The starting design was a 116-residue nanobody set against the strands and adjoining loops of a nitroreductase from Mycolicibacter engbaekii. All structures and binding effects were predicted from modelled interfaces, not measured.

Target: MTRAVNGVLTRRIRRGGRLLGNTYGLVLTTVGRRTGTLRSTPVSYFPDGDGRWLIVASAAGAPKNPAWFFNLAAHPDKVQIELPDRTVAVRAEQLHGHQRDVAWQQISSTSKLFQRYAQKTDRELPVILLTEQRAAQES

Starting design: QVQLVESGGGLVRTGGSLRLSCAASGSISNIESFKWYRQAPGLQREWIATILSNGYIMYASSVEGRFTGSRENEETVYLYLNNLEPEDTAVYYCEVREFLSTDSYWGQGTQVTVSS

Numbering is sequential along each chain, not by an antibody scheme. The binder's CDR2 lay across target Lys78, Val88, Ala89 and Gln133 to Ala135. CDR1 met target Leu38, Gln80 and Thr87, while CDR3 reached target Arg11, Glu82 and Asp85 to Thr87. In the framework, Trp47 rested on target Val31 and Leu38, and Glu64 paired with target Lys78.

## Round 1

The substitution p.Glu32Ser shortened a CDR1 glutamate that hydrogen-bonded to target Gln80 and Thr87, close to the acidic Glu82. Scored against the target, the variant showed a predicted loss in affinity and was dropped. No reliable pose emerged, but the hydrogen bonds may have outweighed any charge repulsion.

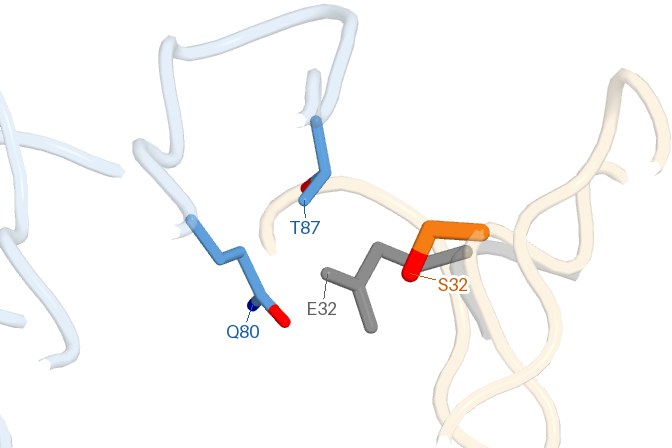
Binder p.Glu32Ser is overlaid on the earlier pose, with the old side chain gray, the new one orange, and target Gln80 and Thr87 blue. Dashes in these pictures mark polar contacts in a single prediction; the text counts only contacts that most of the models share.

## Round 2

In p.Gly55Arg with p.Leu100Tyr, the old glycine had grazed target Ala135, and the leucine target Arg14 and Pro84. Were the binder to take on both, predicted binding would be about the same, so neither was kept. The arginine still only brushed Ala135, and the tyrosine leaned on target Asp85, suggesting peripheral positions.

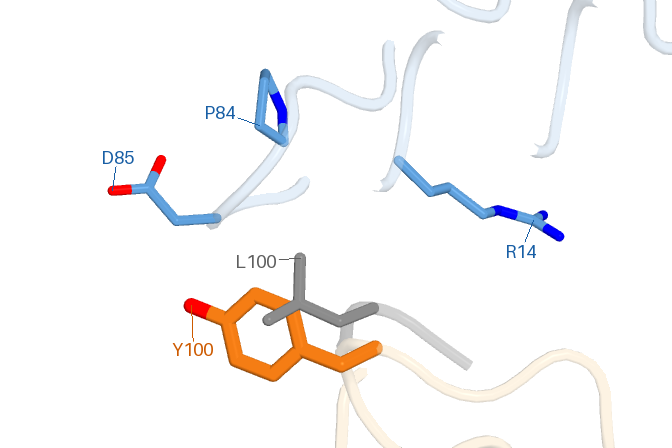
Binder p.Leu100Tyr is shown with target Arg14, Pro84 and Asp85.

## Round 3

Next came p.Tyr56His and p.Tyr59Phe in CDR2. Binder Tyr56 covered target Ala89 and Gln133 to Ala135, hydrogen-bonding to Gln133, while binder Tyr59 made a backbone hydrogen bond to target Lys78. Introducing the pair lowered predicted binding, and it was discarded. The pose was uncertain; histidine seemed the likelier cause, since phenylalanine can keep a backbone bond.

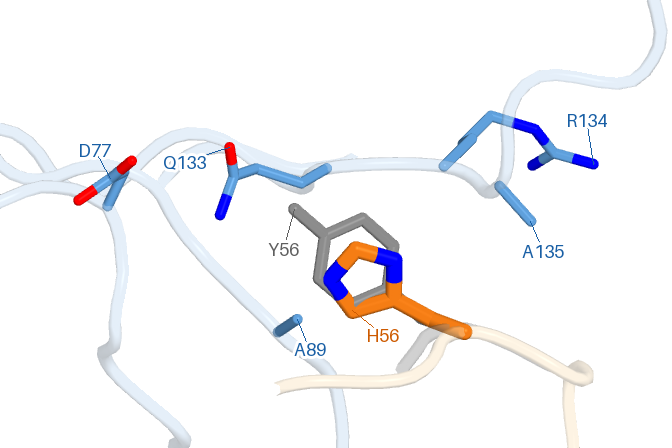
Binder p.Tyr56His is overlaid on the earlier pose near target Ala89 and Gln133.

## Round 4

Here p.Gly55Pro, at the fringe by target Ala135, accompanied p.Phe99Tyr, whose original ring lay on target Asp85, Arg86 and Thr87. The variant lost computed affinity and was set aside. Without a dependable pose, backbone strain from proline and a poorly accommodated hydroxyl both remained possible.

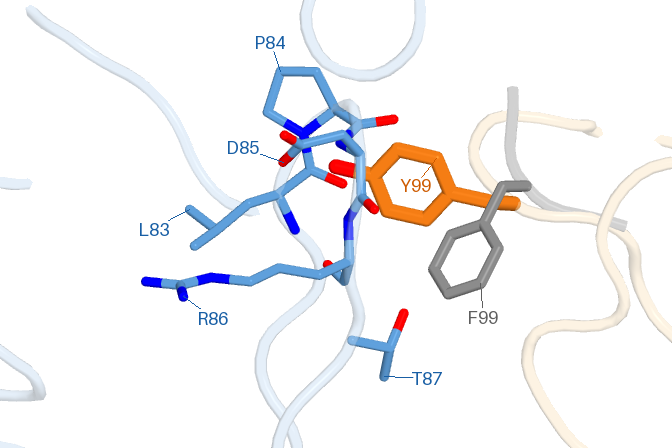
Binder p.Phe99Tyr is overlaid on the earlier pose beside target Leu83 to Thr87.

## Round 5

Alone, p.Tyr56Ser removed the ring lying over target Ala89 and Gln133 to Ala135. Were the binder to adopt it, the expected result would be weaker binding, so the starting design stood. The variant could not be placed reliably. Serine was probably too short to cover that surface.

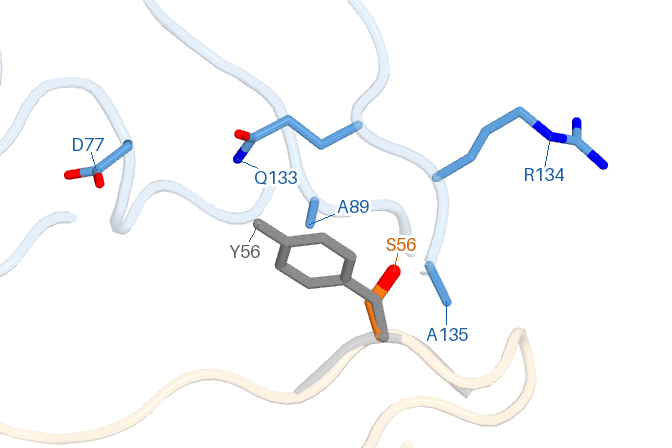
Binder p.Tyr56Ser is overlaid on the earlier pose near target Ala89 and Gln133 to Ala135.

## Round 6

The substitutions p.Lys35Tyr and p.Thr102Lys replaced residues touching target Leu38 and Arg11, respectively. Introducing them raised predicted binding, and this became the working design. Binder Tyr35 kept Leu38 and added packing and a hydrogen bond with target Gln80. Binder Lys102 lay against target Arg14 and formed a salt bridge with target Glu82, while binder Arg97 lost that bridge and its unfavorable approach to Arg14. Either new side chain could have supplied the gain.

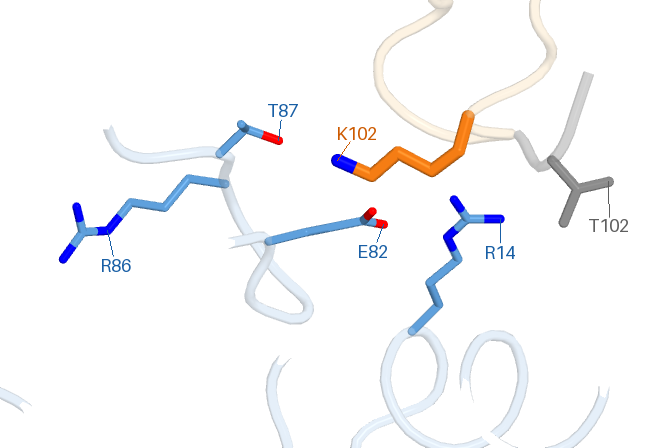
Binder p.Thr102Lys is shown in the new pose, old binder overlaid, with target Arg14 and Glu82.

## Round 7

This round combined p.Tyr56Ile, at the ring bonded to target Gln133, with p.Ser101Glu, at a serine skimming target Arg14. The variant scored as a predicted loss in affinity and was not kept. Isoleucine held target Ala89, Arg134 and Ala135 but missed Gln133, and glutamate found no steady partner. Packing on target Gln80 and Asp85 also lapsed, so the cost may have been spread out.

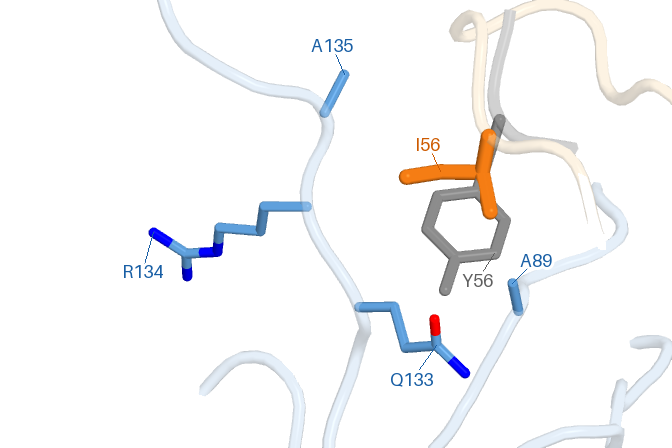
Binder p.Tyr56Ile is shown with target Ala89 and Gln133 to Ala135.

## Round 8

The pair p.Tyr35Trp and p.Tyr59Gly altered the binder's contact with target Leu38 and Gln80 and its backbone link to target Lys78. Taking on both would, by prediction, bring a large loss of binding, and they were dropped. No trustworthy pose resulted. Tryptophan may have crowded the interface, or glycine loosened CDR2.

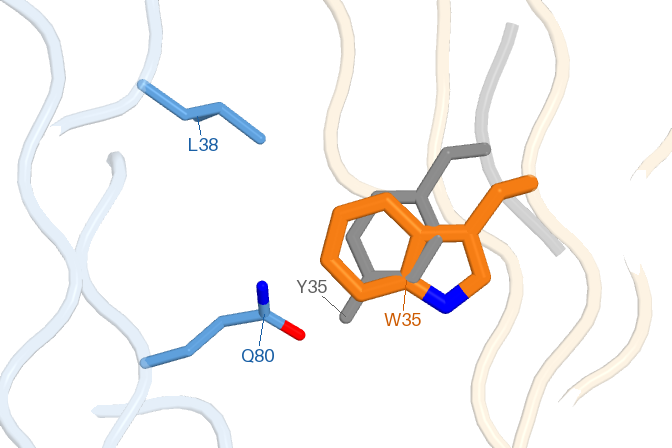
Binder p.Tyr35Trp is shown with target Leu38 and Gln80.

## Round 9

With p.Tyr35Glu and p.Tyr56Arg, charges replaced the rings hydrogen-bonded to target Gln80 and Gln133. Introducing them lowered predicted binding sharply, so the working design stayed. The pose was unresolved, but charged groups plausibly suited the nonpolar target Leu38 and Ala89 poorly.

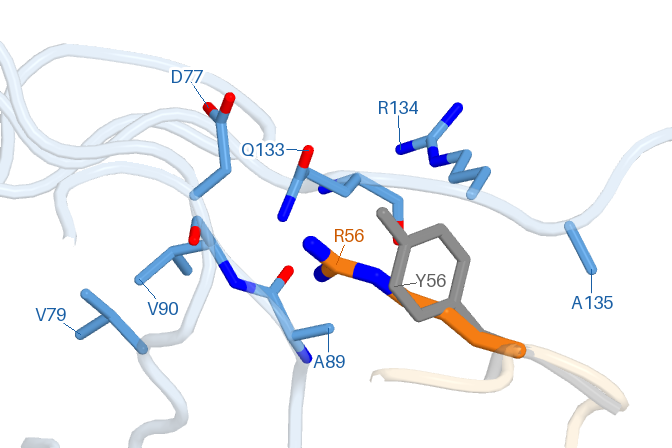
Binder p.Tyr56Arg is overlaid on the earlier pose near target Asp77, Ala89 and Arg134.

## Round 10

The substitutions p.Asn30Arg and p.Leu100Tyr changed two loop residues that had no steady target contact. Scored against the target, the variant gained predicted affinity and became the working design. Neither new residue made a lasting contact, while binder Glu32 lost a bond to the target Thr87 backbone and binder Tyr35 its packing on target Gln80. The contacts did not explain the gain.

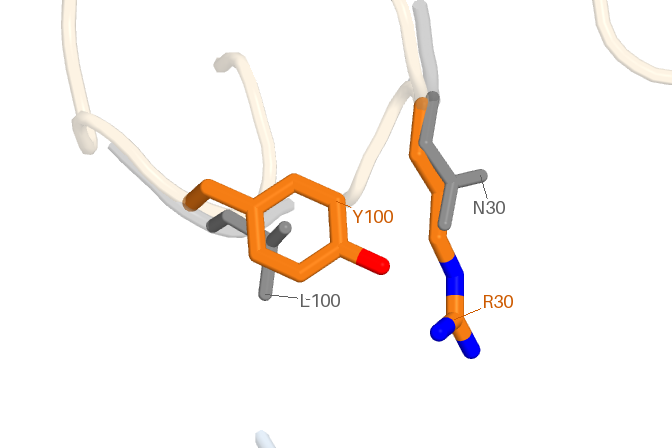
Binder p.Asn30Arg and p.Leu100Tyr are shown with no target residue close enough to draw.

## Round 11

Here p.Glu32Phe replaced a hydrogen-bond partner of target Thr87, and p.Lys102Thr reverted the lysine bridging to target Glu82. Were the binder to carry both, modelled binding would fall, so neither was retained. Phenylalanine only skimmed target Asp85 to Thr87, and threonine returned to target Arg11. Losing either polar link could account for this.

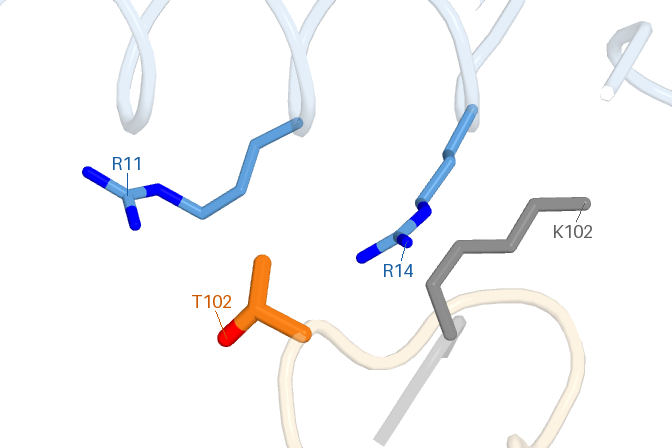
Binder p.Lys102Thr is shown in the new pose, old binder overlaid, with target Arg11 and Arg14.

## Round 12

The substitution p.Tyr56Phe took the hydroxyl from the ring on target Ala89, Gln133 and Arg134. Introducing it left predicted binding about the same, and tyrosine stayed. Phenylalanine kept that packing and reached target Ala135 but lost the Gln133 hydrogen bond, suggesting that the ring mattered more than the hydroxyl.

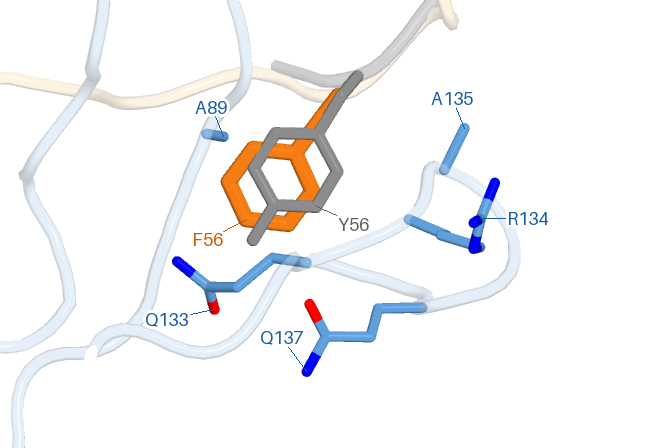
Binder p.Tyr56Phe is shown with target Ala89 and Gln133 to Ala135.

## Round 13

In CDR2, p.Leu52Phe enlarged a residue resting on target Val88 and Ala89. The variant showed a computed gain in affinity and was carried forward. The ring extended to target Gln80 and Thr87, probably covering the strands more fully. Binder Glu32 and Asn54 also gained hydrogen bonds to the target backbone at Thr87 and Gln133, respectively.

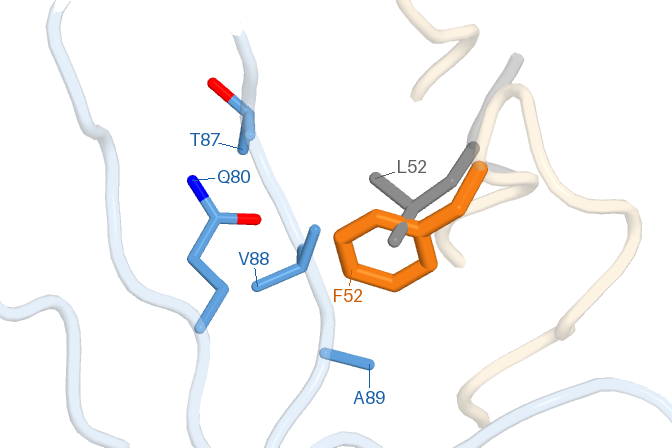
Binder p.Leu52Phe is shown with target Gln80 and Thr87 to Ala89.

## Round 14

Next, p.Phe52Ser removed that ring, and p.Arg97Ser removed an arginine once more paired with target Glu82, near target Arg14. Were the binder to take on both, the predicted loss of binding would be large, so they were rejected. No firm pose was found; lost packing, the lost salt bridge or both were likely responsible.

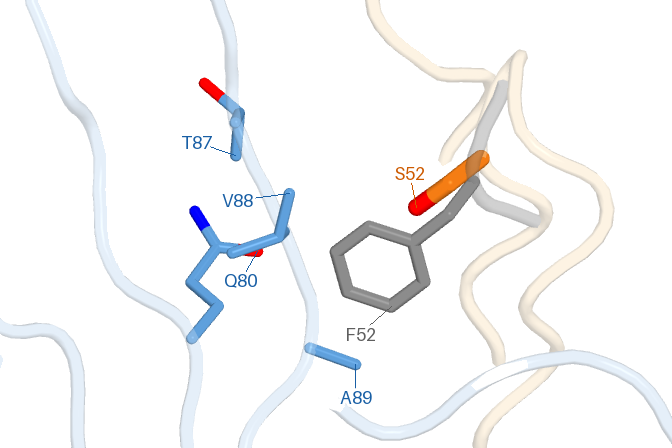
Binder p.Phe52Ser is overlaid on the earlier pose with target Gln80 and Thr87 to Ala89.

## Round 15

The substitution p.Tyr35Met replaced a tyrosine whose remaining contact was a hydrogen bond to target Gln80. Introducing it raised predicted binding, and it joined the working design. Methionine merely brushed target Leu38, but binder Arg30 bonded to the target Asp85 backbone and binder Phe99 gained target Arg86. Binder Glu32 lost its backbone bond and neared target Glu82. The flexible side chain may have let the loops settle better overall.

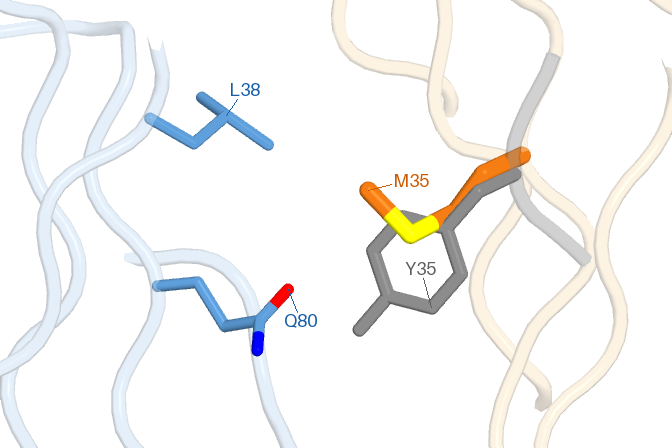
Binder p.Tyr35Met is shown with target Leu38 and Gln80.

## Round 16

On this background, p.Tyr56Phe again altered the ring on target Ala89, Gln133 and Arg134. The variant showed essentially no change in predicted affinity and was not adopted. The packing survived without the hydrogen bond, again pointing to the ring.

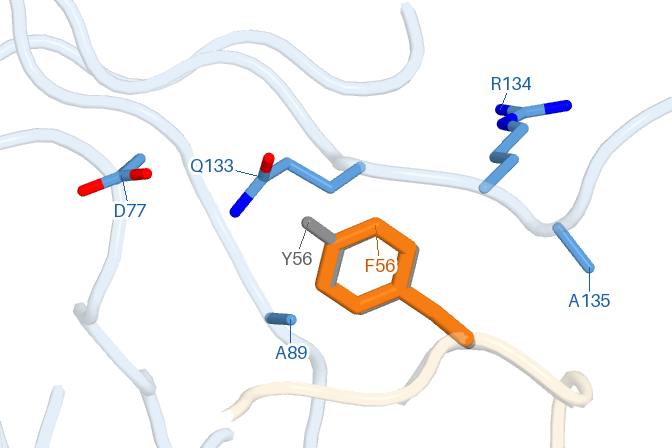
Binder p.Tyr56Phe is shown with target Asp77, Ala89 and Gln133 to Ala135.

## The resulting design

The best design came from round 15 and was predicted to bind far better than the start. It carried p.Asn30Arg, p.Lys35Met, p.Leu52Phe, p.Leu100Tyr and p.Thr102Lys.

Final design: QVQLVESGGGLVRTGGSLRLSCAASGSISRIESFMWYRQAPGLQREWIATIFSNGYIMYASSVEGRFTGSRENEETVYLYLNNLEPEDTAVYYCEVREFYSKDSYWGQGTQVTVSS

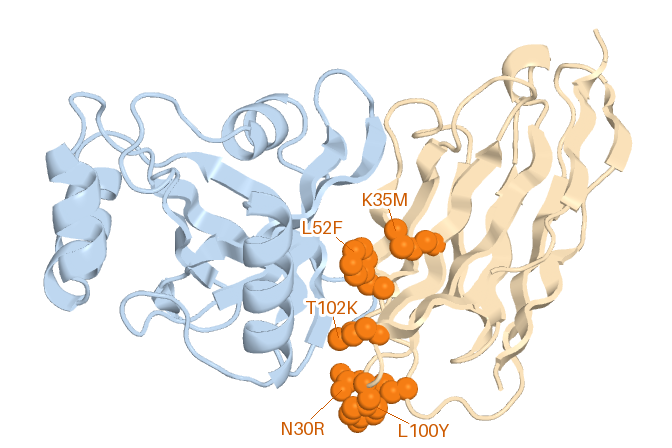
The final complex shows the target in pale blue and the binder in pale orange, with changed side chains as orange spheres.

The predictions favored aromatic rings in CDR2: phenylalanine at binder position 52 over target Gln80, Val88 and Ala89, and tyrosine or phenylalanine at 56 against target Ala89, Gln133 and Arg134. They also favored binder Glu32 beside target Thr87, and methionine over tyrosine at binder position 35. Binder Arg97 and Lys102 facing target Glu82, Phe99 on the target Asp85 loop, and Arg30 with Tyr100 were supported only by paired substitutions.

The models argued against serine at binder position 32 or 56. Every variant with histidine, isoleucine or arginine at 56, serine at 52, or tryptophan or glutamate at 35 also lost predicted binding, though each carried a second change.